Antibody Fv variants against a rhodanese-related sulfurtransferase

The target was a rhodanese-related sulfurtransferase from Actinomycetes, or possibly one domain of it.

Target sequence: MSYAGDLAPATAWDHIAAGAVLVDVRTEGEWTHIGVPDTSALNTEPVFIQWNLANGSNNPQFLAELLQAVPTEKSLVVLCRSGARSIAAATAATAAGYTAYNVLEGFEGEPDRYGDRVVNGWKNRKLPWR

Starting Fv: VH: QVQLVQSGAEVKKPGASVKVSCKGSGYNFKRTAIHWVRQAPGQRLEWIGEIVNIIGMTKYNQKFKGRVTLTVDISASTAYMELSSLRSEDTAVYYCARQEGQIVLDIWGQGTLVTVSS VL: DVVMTQSPLSLPVTPGEPASISCRSSQSLLDSNGKNQLNWYLQKPGQSPQLLIYGASNRFSGVPDRFSGSGSGTDFTLKISRVEAEDVGVYYCMQNDLLPLTFGQGTKVEIK

Modelled complex:
Amino acid sequence: MSYAGDLAPATAWDHIAAGAVLVDVRTEGEWTHIGVPDTSALNTEPVFIQWNLANGSNNPQFLAELLQAVPTEKSLVVLCRSGARSIAAATAATAAGYTAYNVLEGFEGEPDRYGDRVVNGWKNRKLPWR
Amino acid sequence: QVQLVQSGAEVKKPGASVKVSCKGSGYNFKRTAIHWVRQAPGQRLEWIGEIVNIIGMTKYNQKFKGRVTLTVDISASTAYMELSSLRSEDTAVYYCARQEGQIVLDIWGQGTLVTVSS
Amino acid sequence: DVVMTQSPLSLPVTPGEPASISCRSSQSLLDSNGKNQLNWYLQKPGQSPQLLIYGASNRFSGVPDRFSGSGSGTDFTLKISRVEAEDVGVYYCMQNDLLPLTFGQGTKVEIK
């Protein structure tokens, strides 16, 4: 299996409430300029590990950072901007022994035909963020 | 006016610690990162580390591993650098500098002279 | 670490004349998006560094157009088309492609 499956944002929230760890694999620039998910209502914090570095290359330390931050027995809920990087990251985490889900639609969702990200994703689904 | 204002000069003995503050104003502090850079007399500028303000994530130059701690207080728009186990070769001017988007080290603080002498 | 090498280290200039500073990196600074991760800074006497050029060729806000940057990969140049008295100080290149961020040795520009 490449990864455990896809979760809609609201279902991802329920998994986090049940003890899964949210892993945000976006870039530092995305965290600072767009915002981050806020899971404080669930008494937990997201883990932030870039899948790709600021220079666009893949983070060679992704799995090492993940293993340091999250025990392998924890389920992961992996989030990026709109889904592609989080699938790649969930696949890598699964190969390392995690149960890892992808968050469909990501944080900002897919662009519409005008390039606007206003339809879906964590933010547009009104899940908490800061 | 976008600016970073640092705490004043410090004189320390070997083995002590120093904590330098860096207050940002004129912009949205939490939507940026703060880097720390030092300049010893007659030497290159040397990157110490960075902190991503909104989440408190840090990256450190391995040269300072175990001796440097970066923190932020978002509500005060202030970043801090603490350097422990000071040595005479840590004598330098310490700068904070902002990263805004893709532009790294765009605005610098005025610098803080830290002198380590017995 | 990426090593940054500047030349010359000292550059005496006459006001009104052009100046040129070279910066070479030990590895390509061209990122996977085709952008060069190279900045230029000026540290005037008694001041902190100030950003002049980012991304090898983009002038930062408020920087006079007599400053220009060029180059790609491992070789980069800062040019001042007509040096003014206020341009004296030490110029640094910096790479931000890989951590740790690293700086060149500096080029001291002074009026002769």
């Amino acid at each position: 299996m490449s990864y455990a499956g896809d979760l809609a944002p609201a279902t991802a929230w329920d998994h986090i409430a049940a003890g899964a760890v949210l892993v945000d694999v976006r870039t530092e620039g995305e965290w600072t300029h767009i915002g981050v998910p806020d899971t404080s209502a669930l008494n937990t914090e997201p883990v932030f590990i870039q899948w790709n570095l600021a220079n666009g290359s893949n983070n060679p330390q992704f799995l090492a950072e993940l293993l340091q931050a999250v025990p392998t027995e924890k389920s992961l809920v992996v989030l990026c901007r709109s889904g592609a990087r989080s699938i790649a990251a969930a696949t890598a985490a699964t190969a390392a022994g995690y149960t890892a889900y992808n968050v469909l639609e990501g944080f900002e969702g897919e662009p519409d035909r005008y390039g606007d990200r206003v339809v879906n994703g964590w933010k547009n689904r009104k899940l908490p963020w800061r | 006016q976008v600016q970073l204002v640092q705490s004043g000069a410090e004189v320390k003995k070997p083995g002590a610690s120093v904590k330098v503050s860096c207050k940002g104003s004129g912009y949205n502090f939490k939507r940026t990162a703060i880097h720390w850079v030092r300049q010893a007399p007659g030497q290159r500028l040397e990157w110490i580390g960075e902190i991503v303000n909104i989440i408190g994530m840090t990256k450190y130059n391995q040269k300072f591993k175990g001796r440097v701690t970066l923190t932020v207080d978002i509500s005060a728009s202030t970043a801090y650098m603490e350097l422990s186990s000071l040595r005479s070769e840590d004598t330098a001017v310490y700068y904070c500098a902002r990263q805004e988007g893709q532009i790294v080290l765009d605005i610098w603080g005025q610098g803080t002279l830290v002198t380590v002498s017995s | 670490d990426v090593v940054m090498t500047q030349s010359p280290l000292s550059l005496p200039v006459t006001p009104g004349e052009p100046a040129s500073i070279s910066c070479r990196s030990s590895q390509s600074l061209l990122d996977s998006n085709g952008k060069n991760q190279l900045n230029w800074y000026l540290q005037k006497p008694g001041q902190s560094p100030q950003l002049l050029i980012y991304g090898a060729s983009n002038r930062f806000s408020g920087v006079p157009d007599r400053f220009s940057g060029s180059g790609s990969g491992t070789d980069f140049t800062l040019k001042i088309s007509r040096v003014e008295a206020e341009d004296v100080g030490v110029y640094y290149c910096m790479q931000n492609d890989l951590l740790p961020l690293t700086f060149g040795q500096g080029t001291k520009v002074e009026i002769k």

The site had two main parts. The heavy chain covered a target helix bearing Glu28, Trp31, Thr32 and His33, along with nearby Val36, Phe48 and Arg130. The light chain met a target loop running from Ala54 to Ser57. All structures and binding changes described here were computed from modelled interfaces, not measured. Residues are numbered sequentially along each chain, not by an antibody scheme.

1. The first candidate carried light-chain D31T in CDR-L1, where Asp31 rested against target Asn55. The mutation was predicted to diminish binding sharply relative to the starting design. No reliable bound arrangement emerged, so the cause was uncertain, although a β-branched threonine may have distorted the loop.

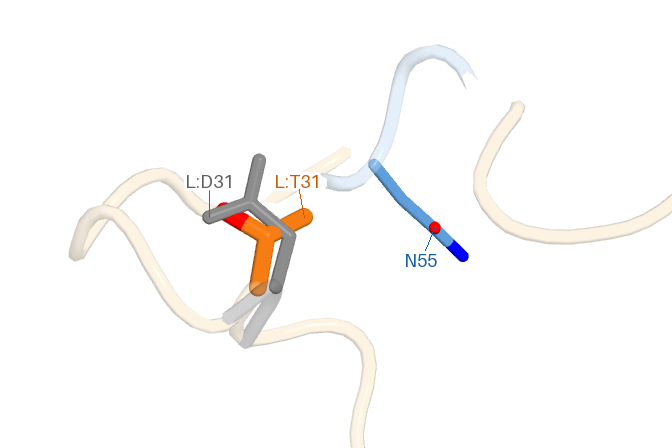
Light-chain D31T beside target Asn55, with the old side chain in gray, the new one in orange and the target in blue. In every panel, a dashed line is a polar contact in that particular model; the discussion ignores those that don't recur across predictions.

2. Light-chain N33E replaced a CDR-L1 asparagine that only grazed target Asn55 and Gly56. Predicted binding diminished. The glutamate found no stable partner, and light-chain Ser32 lost its hydrogen bond to the target Gly56 backbone, suggesting that position 33 helped to align its neighbor.

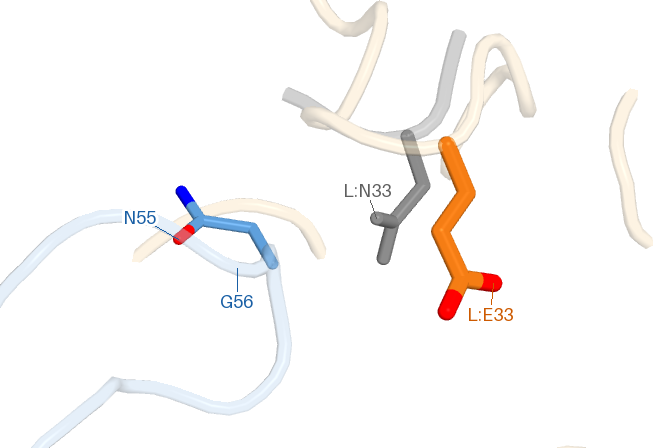
Light-chain N33E with target Asn55 and Gly56.

3. Heavy-chain R31Y, in CDR-H1, was combined with light-chain D31G. The arginine had lain against target Thr32, and the aspartate against target Asn55. Together the mutations were predicted to diminish binding greatly. The Fv could not be placed with confidence, and the effects of the two changes could not be separated.

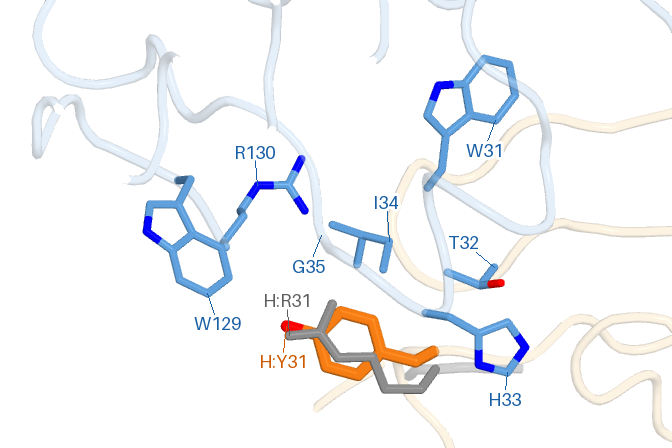
Heavy-chain R31Y overlaid on the earlier pose, near target Trp31 to Gly35, Trp129 and Arg130.

4. Light-chain D31N and S32Y changed adjacent residues. Asp31 had touched target Asn55, while the Ser32 side chain had hydrogen-bonded to the backbone of target Asn55, Gly56 and Ser57. Modelled binding was much diminished, with no dependable pose. Lost charge, added bulk against the target loop, or both may have been responsible.

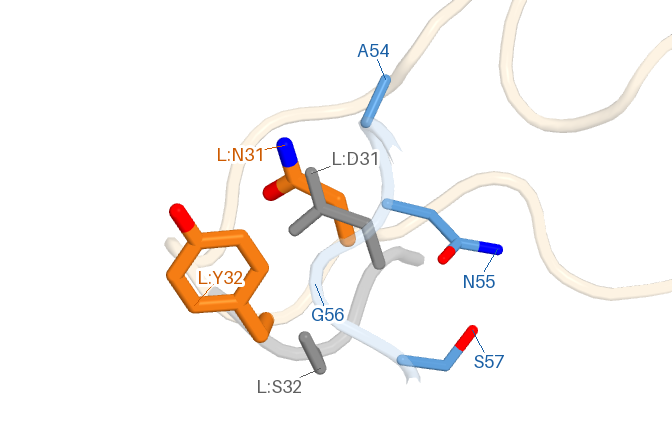
Light-chain D31N and S32Y with target Ala54 to Ser57.

5. Heavy-chain I55W altered a CDR-H2 isoleucine seated among target Trp31, Val36 and Phe48. It was predicted to diminish binding severely, so the starting design remained the best design so far. No convincing complex was obtained; the indole ring was probably too large for this hydrophobic patch.

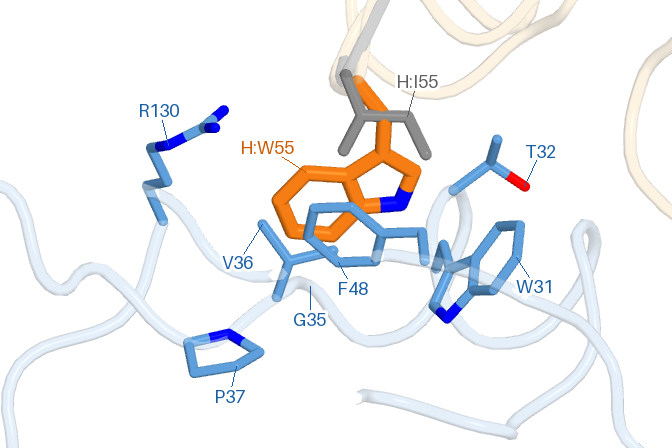
Heavy-chain I55W overlaid on the earlier pose, among target residues including Trp31, Val36 and Phe48.

6. Light-chain S32N exchanged the serine that hydrogen-bonded to the target backbone from Asn55 to Ser57. This candidate was predicted to boost binding and became the best design so far. Asn32 gave up the serine's side-chain bonds but kept the main-chain bond with target Asn55 and lay against Gly56 and Ser57. Light-chain Asn33 also gained a hydrogen bond to the target Ala54 backbone, so the two loops may have fitted together better overall.

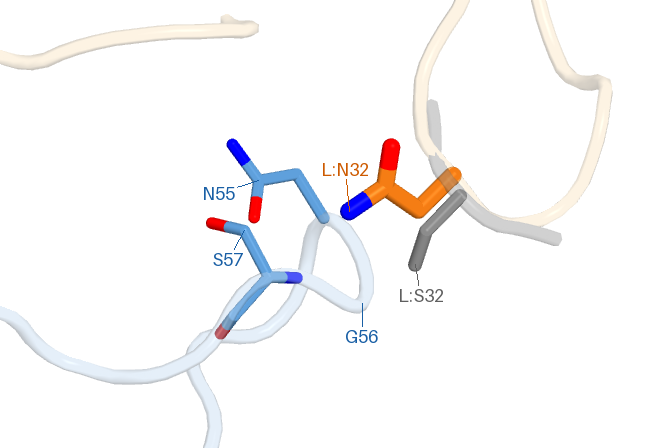
Light-chain S32N with target Asn55, Gly56 and Ser57.

7. Light-chain D31Y put an aromatic ring in place of the aspartate contacting target Asn55. Against the S32N design, computed binding diminished steeply. As with threonine, no trustworthy pose was found, which suggested a need for aspartate's shape or charge that its modest contact did not explain.

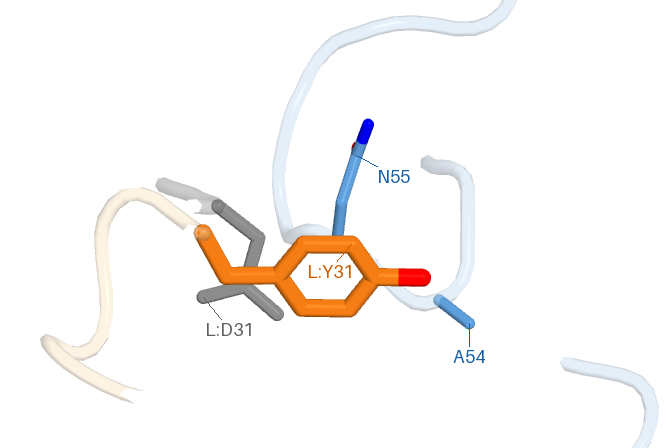
Light-chain D31Y with target Ala54 and Asn55.

8. Heavy-chain M57K and G101Y were tested together. Met57, in CDR-H2, had leaned on target Trp31, and the backbone of Gly101, in CDR-H3, had hydrogen-bonded to target His33. The pair was predicted to boost binding, and both were carried forward. Lys57 retained the Trp31 contact while adding a hydrogen bond to the target Phe48 backbone and a salt bridge with target Glu65. Tyr101 traded the glycine's bond for packing against target Gly29 and His33. Either mutation, or both, could have supplied the gain.

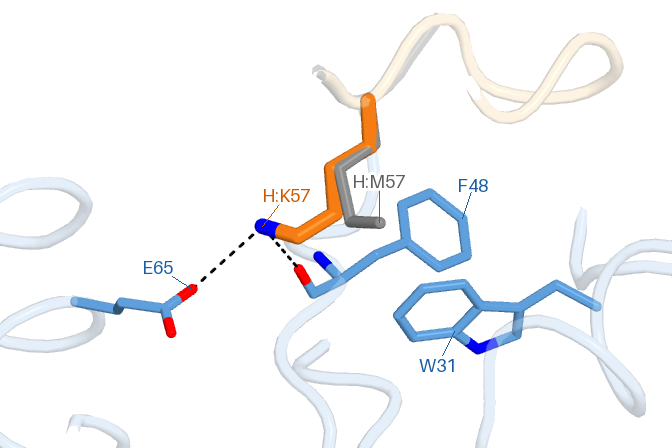
Heavy-chain M57K with target Trp31, Phe48 and Glu65.

9. Heavy-chain K57L replaced the lysine that engaged target Trp31, Phe48 and Glu65. The change was predicted to diminish binding. Leucine still touched Trp31 but made neither the hydrogen bond nor the salt bridge, and light-chain Asn33 lost its bond to target Ala54. The lysine's charged tip therefore appeared to offer something that hydrophobic contact alone could not.

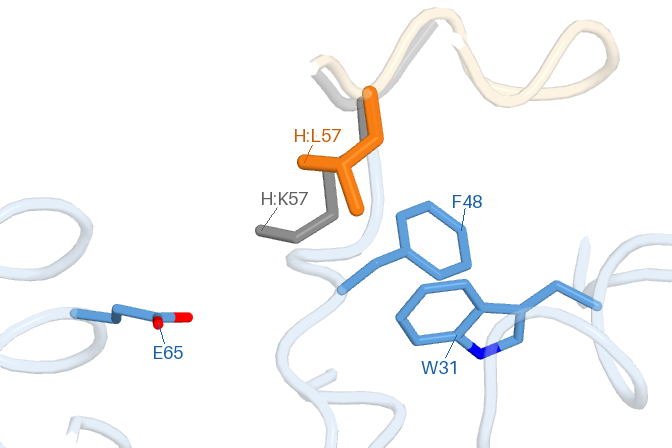
Heavy-chain K57L with target Trp31, Phe48 and Glu65.

10. Light-chain N33Y changed the asparagine that, in the best design so far, hydrogen-bonded to the target Ala54 backbone. Predicted binding was greatly diminished. The tyrosine held no lasting contact and the Fv shifted, separating heavy-chain Arg31 from target Thr32 and heavy-chain Ile54 from target Val36. Like glutamate, the larger residue may have fitted poorly in this part of CDR-L1.

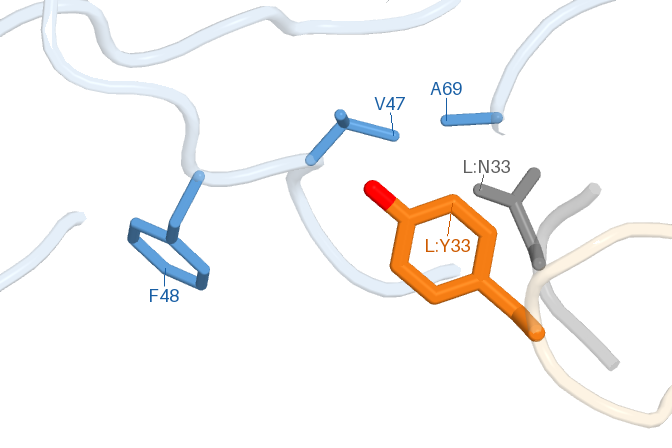
Light-chain N33Y with target Val47, Phe48 and Ala69, the earlier binder overlaid on the new pose.

11. Heavy-chain I55D introduced an acid where isoleucine packed against target Trp31, Val36 and Phe48. This was predicted to diminish binding drastically, and the complex had no well-defined arrangement. Burying a carboxylate among nonpolar side chains was probably costly. Taken with the tryptophan result, this implied that both size and hydrophobicity mattered.

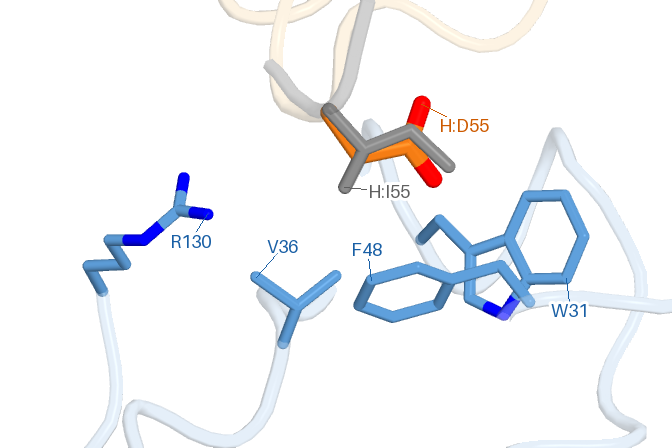
Heavy-chain I55D overlaid on the earlier pose, with target Trp31, Val36, Phe48 and Arg130.

12. Light-chain D97Y and L98E altered CDR-L3. Asp97 had hydrogen-bonded to target Asn55 through both backbone and side chain, whereas Leu98 only brushed it. Modelled binding was boosted, and both mutations joined the best design so far. Tyr97 kept the backbone bond and packed against Asn55, while Glu98 remained peripheral. Elsewhere, heavy-chain Lys59 gained a salt bridge with target Glu65 and light-chain Asn32 bonded to the target Gly56 backbone, although light-chain Asn33 released target Ala54. The ring's packing plausibly helped, but neither mutation was tested alone.

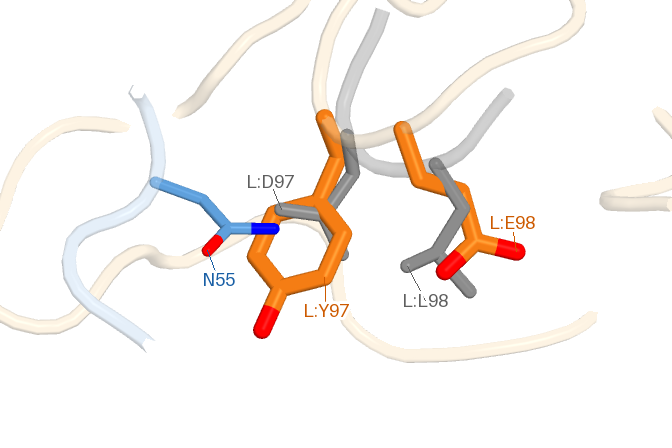
Light-chain D97Y and L98E with target Asn55.

13. Heavy-chain K57N and Y101W replaced the lysine contacting target Trp31, Phe48 and Glu65 and the tyrosine lying on target Gly29 and His33. The combination was predicted to diminish binding. Trp101 reproduced the tyrosine's contacts, but Asn57 kept only the bond to the Phe48 backbone. The lost packing and salt bridge seemed the likelier cause, though a cost from tryptophan could not be excluded.

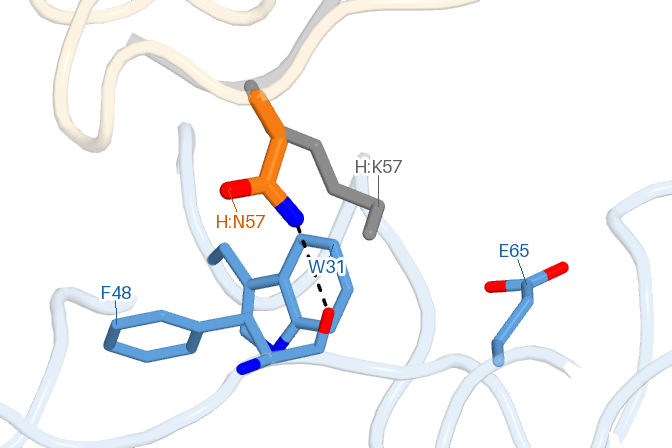
Heavy-chain K57N with target Trp31, Phe48 and Glu65.

14. Heavy-chain E50V substituted a CDR-H2 glutamate that sat close to the similarly charged target Glu28. Computed binding diminished sharply. Valine made no persistent contact with the target, and the contacts did not explain the loss. The glutamate may have supported the surrounding antibody loops in a way that outweighed any repulsion.

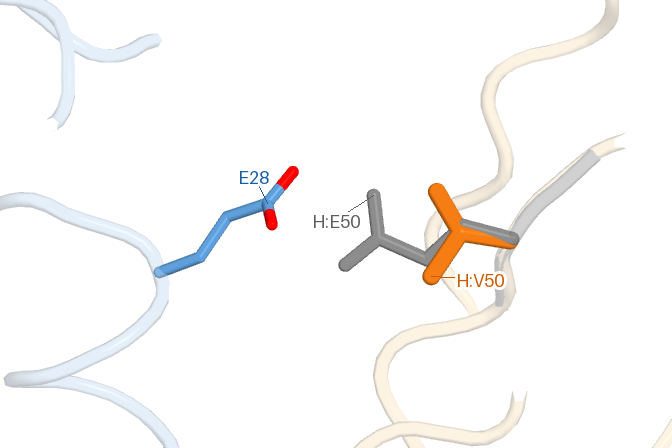
Heavy-chain E50V with target Glu28.

15. Heavy-chain K30A was paired with light-chain Y97L. Lys30, in CDR-H1, had scarcely reached target Arg130, while Tyr97 had packed against and hydrogen-bonded to target Asn55. This candidate was predicted to diminish binding. Ala30 had no stable contact, and Leu97 preserved both interactions with Asn55, but light-chain Asn32 lost its bond to target Gly56. Leucine may have supported the light-chain contacts less well, or the lysine's charge may have been missed.

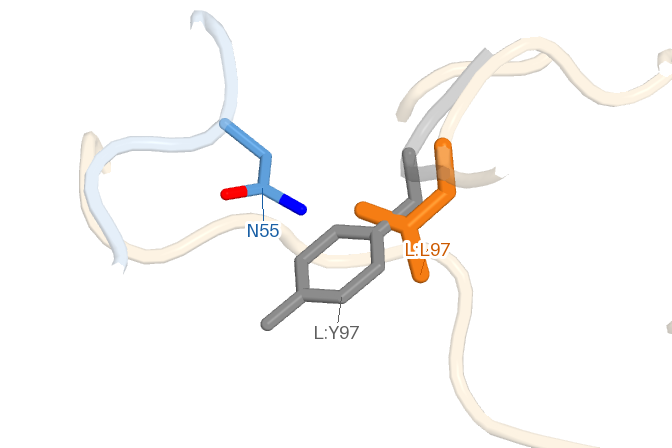
Light-chain Y97L with target Asn55.

16. Heavy-chain V52L and light-chain Y97S changed a CDR-H2 valine resting on target Glu28 and the tyrosine beside target Asn55. Together they were predicted to diminish binding greatly. Leu52 touched target Trp31 and Thr32 as well as Glu28, but Ser97 hardly met Asn55. Heavy-chain Lys59 switched from target Glu65 to Glu28, and heavy-chain Tyr101 left target Gly29. Light-chain Asn32 lost its bond to target Gly56, while light-chain Asn33 regained target Ala54. Crowding at the helix, a looser hold on the loop, or both could have caused the decline.

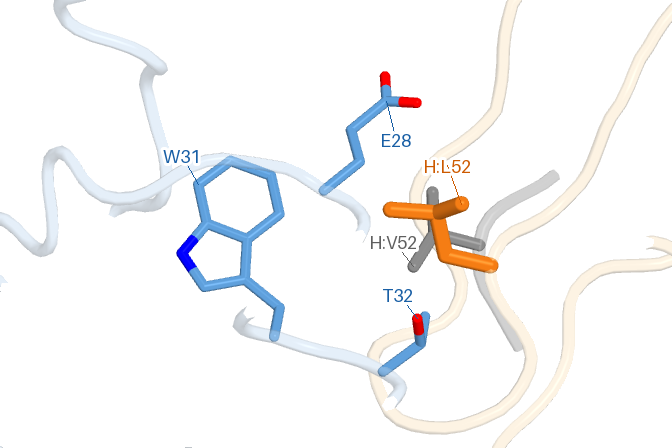
Heavy-chain V52L with target Glu28, Trp31 and Thr32.

17. Heavy-chain I54Y was combined with light-chain N32T. Ile54, in CDR-H2, had contacted target Thr32 and Val36 and bonded through its backbone to target Arg130; Asn32 had hydrogen-bonded to target Asn55 and Gly56. Predicted binding was strongly diminished. Tyr54 left Thr32 and Val36 to lie against Arg130 and bond to its backbone, and the new light-chain threonine lacked the Gly56 bond. Heavy-chain Arg31 gained a bond to the target Thr32 backbone, but heavy-chain Tyr101 lost target Gly29. The new contacts apparently failed to offset the losses, and neither mutation could be singled out.

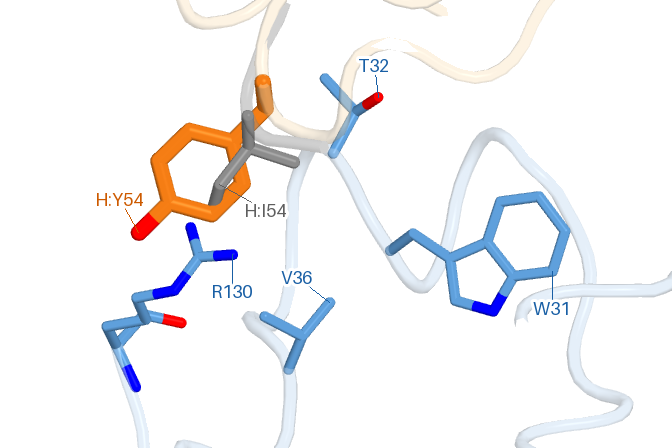
Heavy-chain I54Y with target Trp31, Thr32, Val36 and Arg130.

The best design overall was candidate 12, which carried heavy-chain M57K and G101Y with light-chain S32N, D97Y and L98E. Its interface was modelled with confidence, and together these mutations were predicted to boost binding greatly over the starting design.

Final Fv: VH: QVQLVQSGAEVKKPGASVKVSCKGSGYNFKRTAIHWVRQAPGQRLEWIGEIVNIIGKTKYNQKFKGRVTLTVDISASTAYMELSSLRSEDTAVYYCARQEYQIVLDIWGQGTLVTVSS VL: DVVMTQSPLSLPVTPGEPASISCRSSQSLLDNNGKNQLNWYLQKPGQSPQLLIYGASNRFSGVPDRFSGSGSGTDFTLKISRVEAEDVGVYYCMQNYELPLTFGQGTKVEIK

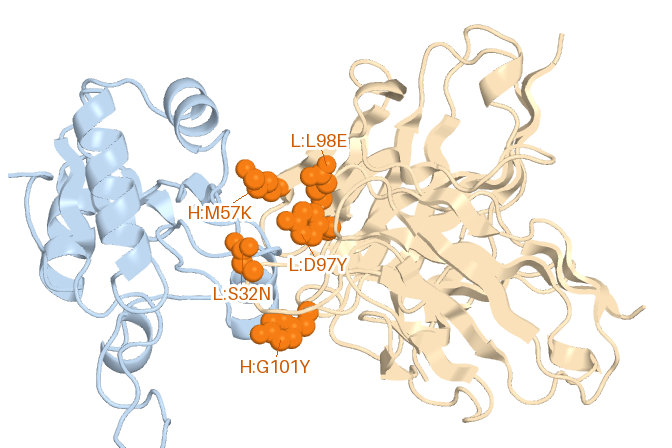
The final complex, with the target in pale blue, the Fv in pale orange and the side chains that differ from the start as orange spheres.

On the heavy chain, the predictions favored a medium-sized hydrophobic residue, Ile55, against target Trp31, Val36 and Phe48. They also favored a long, positively charged residue at position 57, able to lie along target Trp31 while reaching the Phe48 backbone and Glu65, which heavy-chain Lys59 also engaged. Heavy-chain Val52, Ile54 and Tyr101 covered the target helix, although the evidence for them came only from paired mutations.

On the light chain, the predictions favored the compact polar residues Asp31, Asn32 and Asn33 facing the target loop around Asn55, with Tyr97, tested only alongside other changes, packing against that asparagine. They argued against a bulky ring or an acid at heavy-chain 55, uncharged replacements at heavy-chain 57, substitution of light-chain Asp31, and larger residues at light-chain 33. They also favored keeping heavy-chain Glu50 over valine, despite the like charge of target Glu28 nearby.